The surface this binder covers on the plasmid-related antirestriction protein from Gammaproteobacteria is mostly helical, with exposed aromatic side chains and several acidic residues nearby. The binder is an antibody Fv. All structures and binding effects here, however plausible, are computed predictions rather than measurements.

Target sequence: MVIFTTMGQFCDDYLGGYWEYCTLSNGGAFIYPDLPQETLTLFNPHNGNEANVSCEAAGIAVCLMMYSLWSFQTESDILVDRFYQLHDYAAQHPERSAIFHLID

Starting Fv: VH: QVQLVQSGAEVKKPGASVKVSCKASGYTFRYYAIHWVRQAPGQGLEWMGYIDPYDGMPKYHQNFKDRVTMTRDTSISTAYMELSRLRSDDTAVYYCARERFHYKPPDEFDYWGQGTTVTVSS VL: DIVMSQSPSSLSASVGDRVTITCKSSQSLLDSYYGVNFLAWYQQKPGKSPKLLIYWASTRASGVPDRFSGSGSGTDFTLTISSLQPEDFATYYCQQYSNGYTFGQGTKLEIK

The two are predicted to dock like this:
Amino acid sequence: MVIFTTMGQFCDDYLGGYWEYCTLSNGGAFIYPDLPQETLTLFNPHNGNEANVSCEAAGIAVCLMMYSLWSFQTESDILVDRFYQLHDYAAQHPERSAIFHLID
Amino acid sequence: QVQLVQSGAEVKKPGASVKVSCKASGYTFRYYAIHWVRQAPGQGLEWMGYIDPYDGMPKYHQNFKDRVTMTRDTSISTAYMELSRLRSDDTAVYYCARERFHYKPPDEFDYWGQGTTVTVSS
Amino acid sequence: DIVMSQSPSSLSASVGDRVTITCKSSQSLLDSYYGVNFLAWYQQKPGKSPKLLIYWASTRASGVPDRFSGSGSGTDFTLTISSLQPEDFATYYCQQYSNGYTFGQGTKLEIK
């Protein structure tokens, strides 16, 4: 539920829908919206940064921000690990510049 | 258990350099920033800077940026602080400390090394 | 740099006393997005490294006795020891981590 609300805050075009669950070989995971749009425009209200990204890259960016916030709120070392596992994957992603601009 | 173990005491002459090591254990080294804090005899704590082991990028306090280099070797979970052009007022105990989660937001220092005494005498 | 001012510089008290140490910052340490004050308290015993006592102004670190409490928000903060014990002889430092990392000058607590 928190991820859908967070996605709505970052993307004006987000109206809900189905999400795909992805596991990573390094033990990380993320989800992304399964939407018909080729790209989504995301705006991070906390840093003022904007980018056009695929649904997959949108999910990566939102999940990185949520892992960071959840690790802070829960003081969980496991969630720190999940953040960096996804960060490692994002660093290899074709849209890495946009993802890291969004979460900067 | 988290532990930070520092290299031994150093005696140096003015103009020399010192390199202090901080070996970490009990956690995933590259995920947590290592800060360096010094304390001159009878004085308070002075923050010098940090190294982010994830990307190797340091940040230095303005007072030290021309003389300090902070590095790390992730293969041995070790951070380093090198202070050059030493002066007698650099005599202090130098501590390394772990920041819990540096990405965002900033955090407190939850574990400290035992300290390394550096004496600079003419 | 955000300036951190501690008061008093030193004090003496007896076992069982309630003591308070104050810390004032030159700028607000309250972060509205994360909802916490970026202020910590450390204890340092002679010849030892500092030990974290309190973070986010009022949250006790793991293993810290209940007699230690932190309070305050914005620019004004207090560390309270509700019933002083012999092992509490130490110097106490506040630290801001809102913008950079700055320590107060310390408060030396001596046990009578």
């Amino acid at each position: 539920m928190v991820i859908f609300t967070t996605m709505g805050q970052f993307c004006d075009d987000y109206l809900g829908g189905y999400w795909e669950y992805c596991t990573l070989s390094n033990g990380g995971a993320f989800i992304y919206p399964d939407l018909p749009q080729e790209t989504l425009t995301l705006f991070n209200p906390h840093n003022g940064n904007e980018a056009n990204v695929s649904c997959e890259a949108a999910g990566i960016a939102v999940c990185l921000m949520m892992y960071s916030l959840w690790s802070f709120q829960t003081e969980s070392d496991i969630l720190v690990d999940r953040f960096y596992q996804l960060h490692d994957y994002a660093a290899q992603h074709p849209e890495r510049s946009a993802i890291f601009h969004l979460i900067d | 258990q988290v532990q930070l173990v520092q290299s031994g005491a150093e005696v140096k002459k003015p103009g020399a350099s010192v390199k202090v090591s901080c070996k970490a254990s009990g956690y995933t080294f590259r995920y947590y920033a290592i800060h360096w804090v010094r304390q001159a005899p009878g004085q308070g704590l002075e923050w010098m800077g940090y190294i982010d082991p994830y990307d190797g990028m340091p940040k230095y306090h303005q007072n030290f940026k021309d003389r300090v280099t902070m590095t790390r070797d992730t293969s041995i979970s070790t951070a380093y602080m090198e202070l050059s052009r030493l002066r007698s007022d650099d005599t202090a105990v130098y501590y390394c400390a772990r920041e819990r989660f540096h990405y965002k937001p900033p955090d407190e220092f939850d574990y400290w090394g035992q300290g390394t005494t550096v004496t600079v005498s003419s | 740099d955000i300036v951190m001012s501690q008061s008093p510089s030193s004090l003496s008290a007896s076992v069982g006393d309630r003591v308070t140490i104050t810390c004032k910052s030159s700028q607000s340490l309250l972060d509205s997005y994360y909802g916490v004050n970026f202020l910590a308290w450390y204890q340092q015993k002679p010849g030892k490294s500092p030990k974290l006592l309190i973070y986010w102004a009022s949250t006790r670190a793991s293993g810290v006795p209940d007699r230690f409490s932190g309070s305050g928000s914005g620019t004004d903060f207090t560390l309270t020891i509700s019933s002083l014990q012999p092992e509490d002889f130490a110097t106490y430092y506040c630290q801001q981590y809102s913008n950079g990392y700055t320590f107060g000058q310390g408060t030396k607590l001596e046990i009578k």

Binder residues carry HC (heavy chain) or LC (light chain) and are numbered sequentially along each chain; unprefixed residues belong to the target. Each round builds on the best design so far, called the reference.

Round 1 makes HC Y32->R + HC Y54->W + HC D107->S, and predicted affinity goes up. In CDR-H1, HC Y32 hydrogen-bonds to D77 and rests against V80. Arginine keeps V80, bonds to the D77 backbone and forms salt bridges with D77 and D81. In CDR-H2, tryptophan trades Y84 for A91 and loses a hydrogen bond to H87, while the CDR-H3 serine makes no stable contact. Charge pairing is a likely benefit, but this round cannot apportion credit. All three substitutions carry forward.

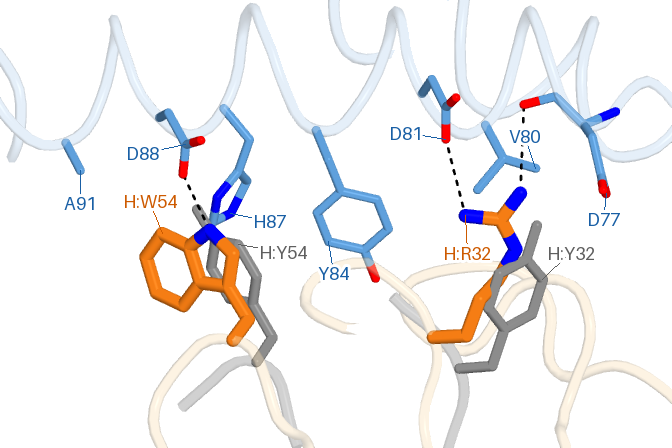
HC Y54->W and HC Y32->R, with old side chains gray, new ones orange, and target residues including D77, D81, H87 and D88 blue. Throughout, dashed lines are the polar contacts of just the one model drawn; a bond that most other predictions lack is treated as absent in the text.

With HC R100->G in round 2, the modelled association seems to deteriorate. This CDR-H3 arginine hydrogen-bonds to the S71 backbone, and glycine offers no replacement. The salt bridges from HC R32 to D81 and HC R98 to D77 also disappear, perhaps because the loop loosens. The reference stands.

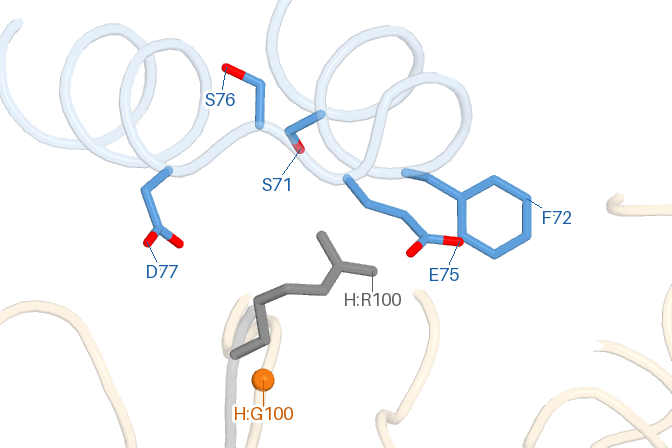
HC R100->G near S71, E75 and D77.

In round 3, HC R100->K + LC F38->Y + LC Y55->F keeps predicted affinity at about the reference level. Lysine exchanges the S71 bond for contacts with E75 and a salt bridge to D77. LC Y38 in CDR-L1 only grazes F72, and LC F55 in the framework stays against E75 but lacks the hydroxyl to bond with it. Gains and losses may cancel, and none of the three is kept.

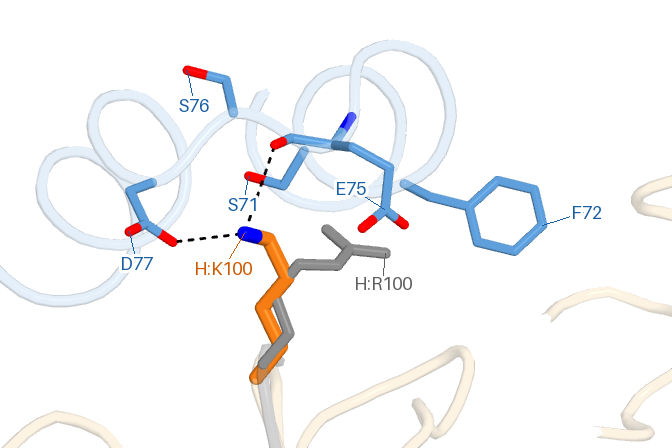
HC R100->K beside S71, E75 and D77.

Given HC F101->R in round 4, the binder is expected to bind about as strongly as before. The CDR-H3 phenylalanine sits among S68, S71, V80, F83 and Y84, whereas arginine lies against just S71 and F72. A new salt bridge from HC R100 to E75 may offset the lost packing, though the contacts do not fully explain the tie. Phenylalanine stays.

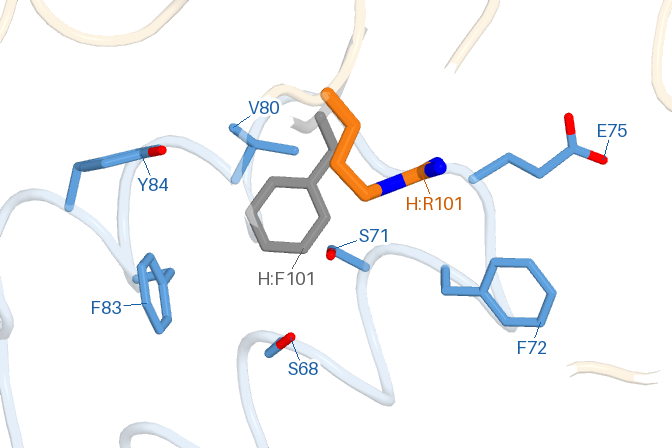
HC F101->R among S68, S71, F72, V80, F83 and Y84.

In round 5, the HC K104->G variant's affinity is estimated to be far lower than the reference's. This CDR-H3 lysine lies against D104 and hydrogen-bonds to that residue's backbone, while its own backbone bonds to S68. The glycine variant cannot be placed reliably on the target and is dropped. Losing an anchor while adding flexibility is a plausible cause.

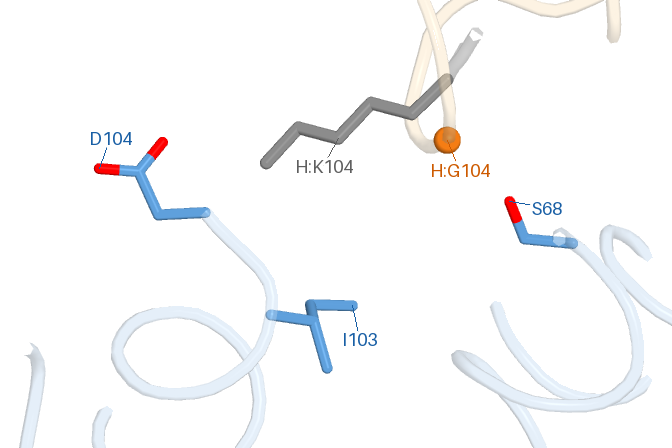
HC K104->G with S68, I103 and D104.

Round 6 tries HC R100->H, and predicted affinity goes down. Histidine loses the S71 backbone bond and finds no lasting partner, so arginine stays. Taken with glycine and lysine, this suggests that the position suits a long, positive side chain; histidine is shorter and mostly neutral.

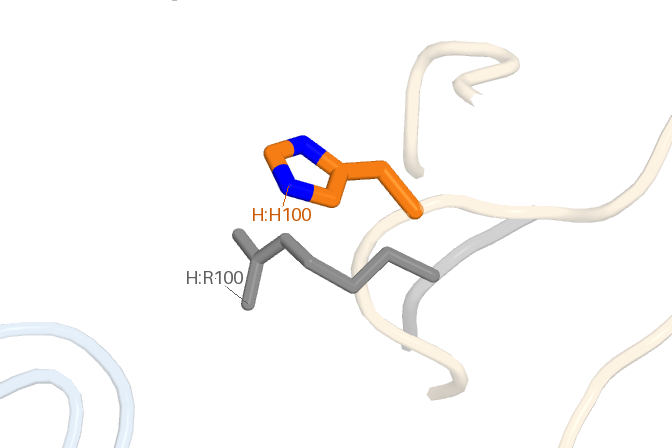
HC R100->H, with the old binder overlaid on the new pose and no target residue near enough to draw.

With HC Y31->A + HC F101->H + HC P105->F in round 7, the computed association seems to deteriorate sharply. In the reference, HC Y31 of CDR-H1 touches D81, Y84 and Q85 and bonds to D88, HC F101 covers the hydrophobic patch around F83, and HC P105 of CDR-H3 meets F72. No trustworthy pose emerges, and the set is discarded. Reduced packing around Y84 could be responsible, but no single substitution can be blamed.

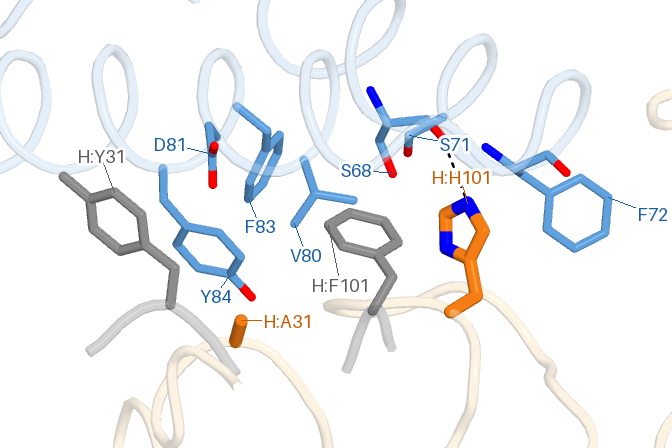
HC F101->H and HC Y31->A around V80, D81, F83 and Y84.

Against the reference, HC Y103->P in round 8 lowers predicted affinity. The CDR-H3 tyrosine lies against F83 and I103, while proline touches only Y84. Proline probably lacks the reach to cover that nonpolar pair, and it also restricts the backbone. It is not kept.

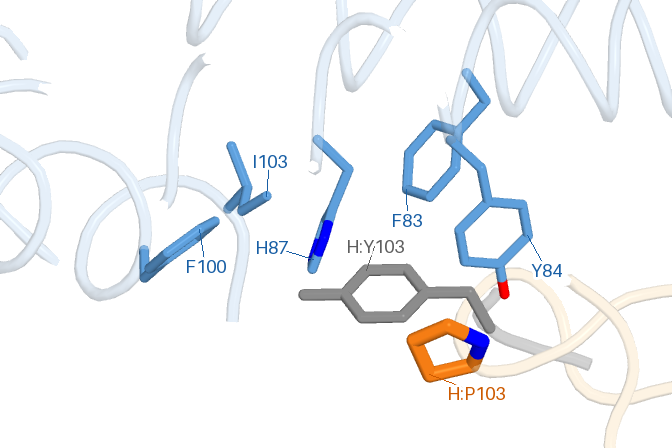
HC Y103->P near F83, Y84 and I103.

If the binder takes HC F101->L, as in round 9, it is expected to bind less strongly. Leucine contacts only F72, leaving the patch that phenylalanine covers. Hydrophobicity alone appears insufficient, and unlike the arginine variant, this one gains no salt bridge to E75. The reference is unchanged.

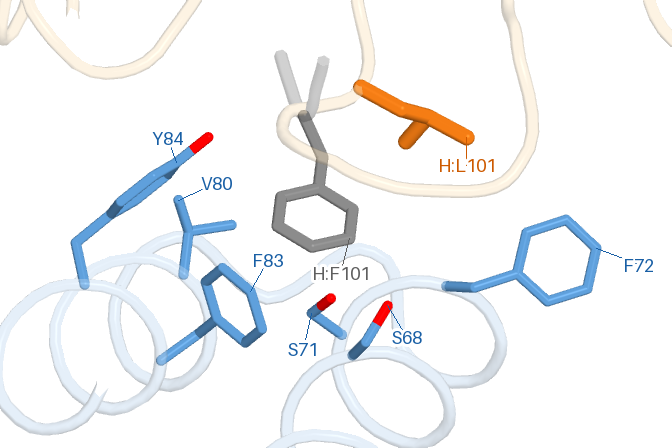
HC F101->L with F72, V80, F83 and Y84.

In round 10, the HC Y103->D variant's affinity is estimated to be below the reference's. Aspartate gives up F83 and I103 and settles on nothing else. As with proline, losing the large ring seems costly, and a carboxylate is a poor match for nonpolar side chains. Tyrosine stays.

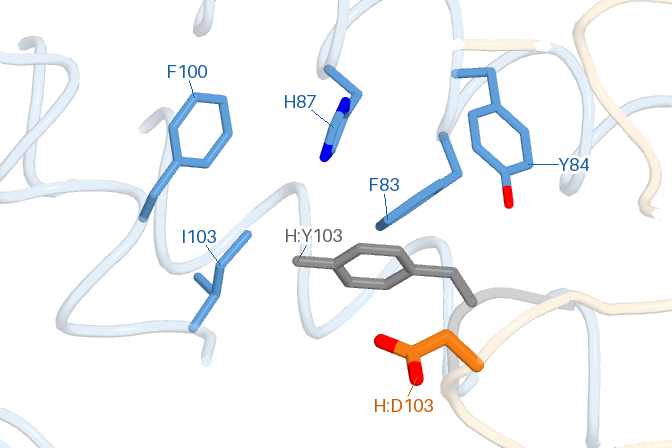
HC Y103->D near F83, Y84 and I103.

Round 11 combines HC F101->V + LC Y34->L + LC W56->Y, and predicted affinity goes down steeply. In the reference, LC Y34 of CDR-L1 and LC W56 of CDR-L2 both lean on F72. Shrinking them along with HC F101 may weaken two hydrophobic areas at once, but the variant's pose is too uncertain to read. None carries forward.

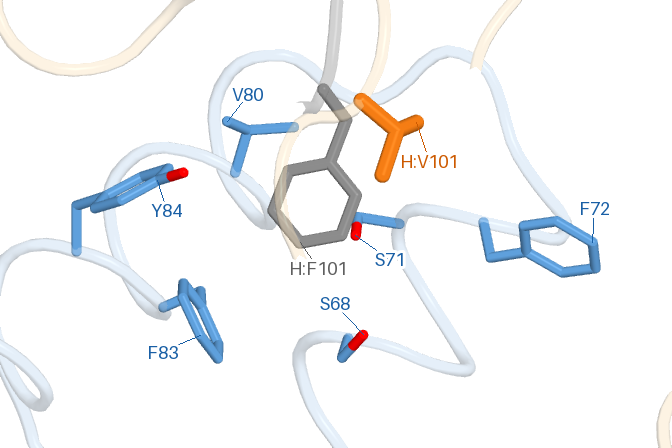
HC F101->V among S68, V80, F83 and Y84.

With HC P105->H in round 12, the modelled association seems to improve. Proline's contact with F72 goes, and histidine has no stable partner in this pose. The benefit may be indirect, since HC R100 now bonds to the backbones of F72 and T74, and HC T28 to D81. This variant becomes the reference.

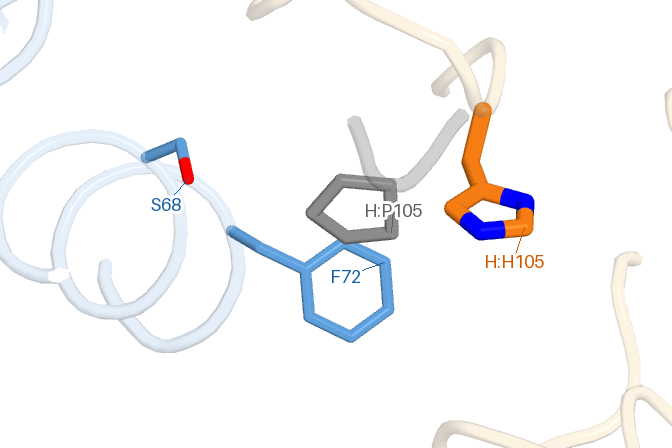
HC P105->H beside S68 and F72.

From that baseline, HC R32->Y in round 13 greatly lowers predicted affinity. Tyrosine still touches V80 and hydrogen-bonds to D77, but cannot form arginine's salt bridges with D77 and D81. This isolates one substitution from round 1 and supports the inference that positive charge matters here. Arginine stays.

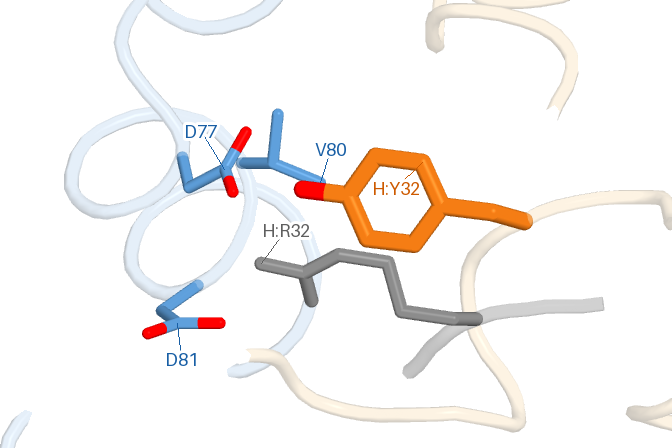
HC R32->Y with D77, V80 and D81.

Given HC E108->L in round 14, the binder is expected to bind more strongly. Neither side chain at this CDR-H3 position holds a target contact, so direct interactions do not explain it. Removing a negative charge may help against an acidic surface. The pose shifts: HC R100 gains F72 packing and an E75 salt bridge, HC Y31 reaches V80, and both HC R30 and HC Y31 let go of D88. Leucine joins the reference.

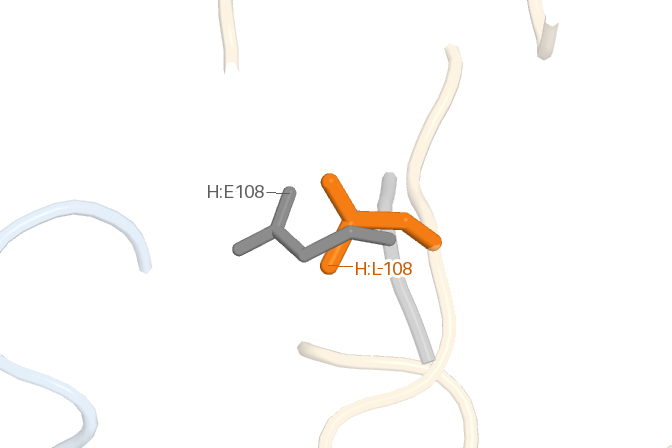
HC E108->L, with the old binder overlaid on the new pose and no target residue within drawing range.

In round 15, affinity with HC H102->F + HC H105->T + LC W56->S is estimated to be far below the reference's. In the reference, HC H102 of CDR-H3 nestles against S68, L69 and F72, HC H105 now bonds to H46, and LC W56 covers F72 and Q73. After another pose shift, phenylalanine offers only a backbone bond to Y84, threonine touches F72, and serine has no steady partner. Thinner packing around F72 may explain the drop, though the three effects cannot be separated. The set is discarded.

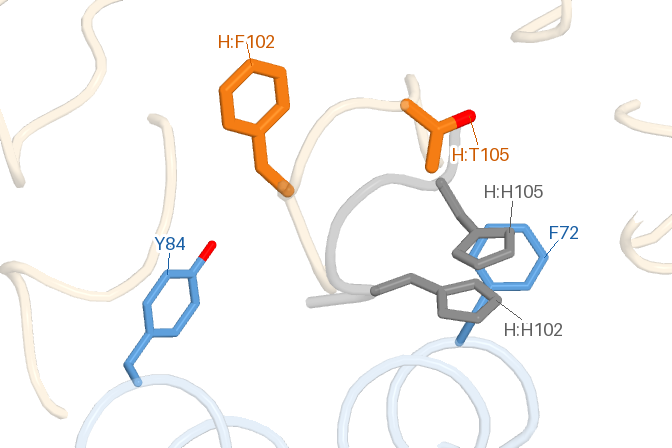
HC H102->F and HC H105->T near F72 and Y84, with the old binder overlaid on the new pose.

The best design overall comes from round 14 and carries HC Y32->R + HC Y54->W + HC P105->H + HC D107->S + HC E108->L. Its predicted binding is far better than the start's, and its interface is modelled with confidence.

Final Fv: VH: QVQLVQSGAEVKKPGASVKVSCKASGYTFRYRAIHWVRQAPGQGLEWMGYIDPWDGMPKYHQNFKDRVTMTRDTSISTAYMELSRLRSDDTAVYYCARERFHYKHPSLFDYWGQGTTVTVSS VL: DIVMSQSPSSLSASVGDRVTITCKSSQSLLDSYYGVNFLAWYQQKPGKSPKLLIYWASTRASGVPDRFSGSGSGTDFTLTISSLQPEDFATYYCQQYSNGYTFGQGTKLEIK

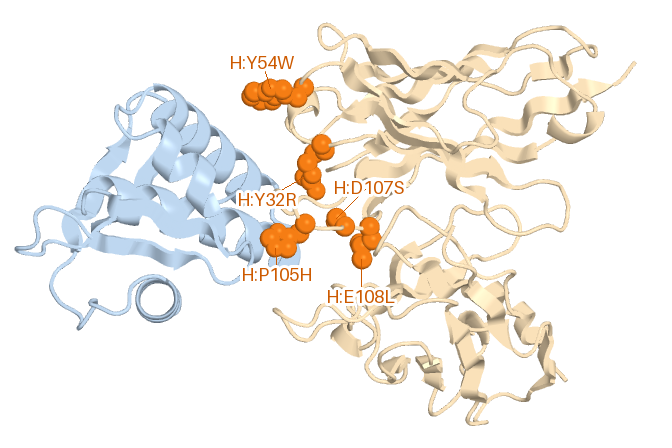
The whole final complex, with the target pale blue, the binder pale orange and side chains that differ from the start as orange spheres.

For this target, the predictions favor long, positive side chains facing the acidic residues: arginine at HC 32 for D77, arginine or possibly lysine at HC 100 near E75, and lysine at HC 104 for D104. They favor aromatic rings on the nonpolar patch, with HC Y103 on F83 and I103 and HC F101 among V80, F83 and Y84, although arginine is tolerated at HC 101. Histidine is preferred to proline at HC 105, and leucine to glutamate at HC 108. HC Y31 on Y84, and HC H102 and LC W56 on F72, look worth keeping, though that evidence comes only from combined substitutions. The predictions argue against glycine at the charged CDR-H3 anchors, neutral replacements for the arginines at HC 32 and HC 100, and smaller side chains in place of the central aromatic rings.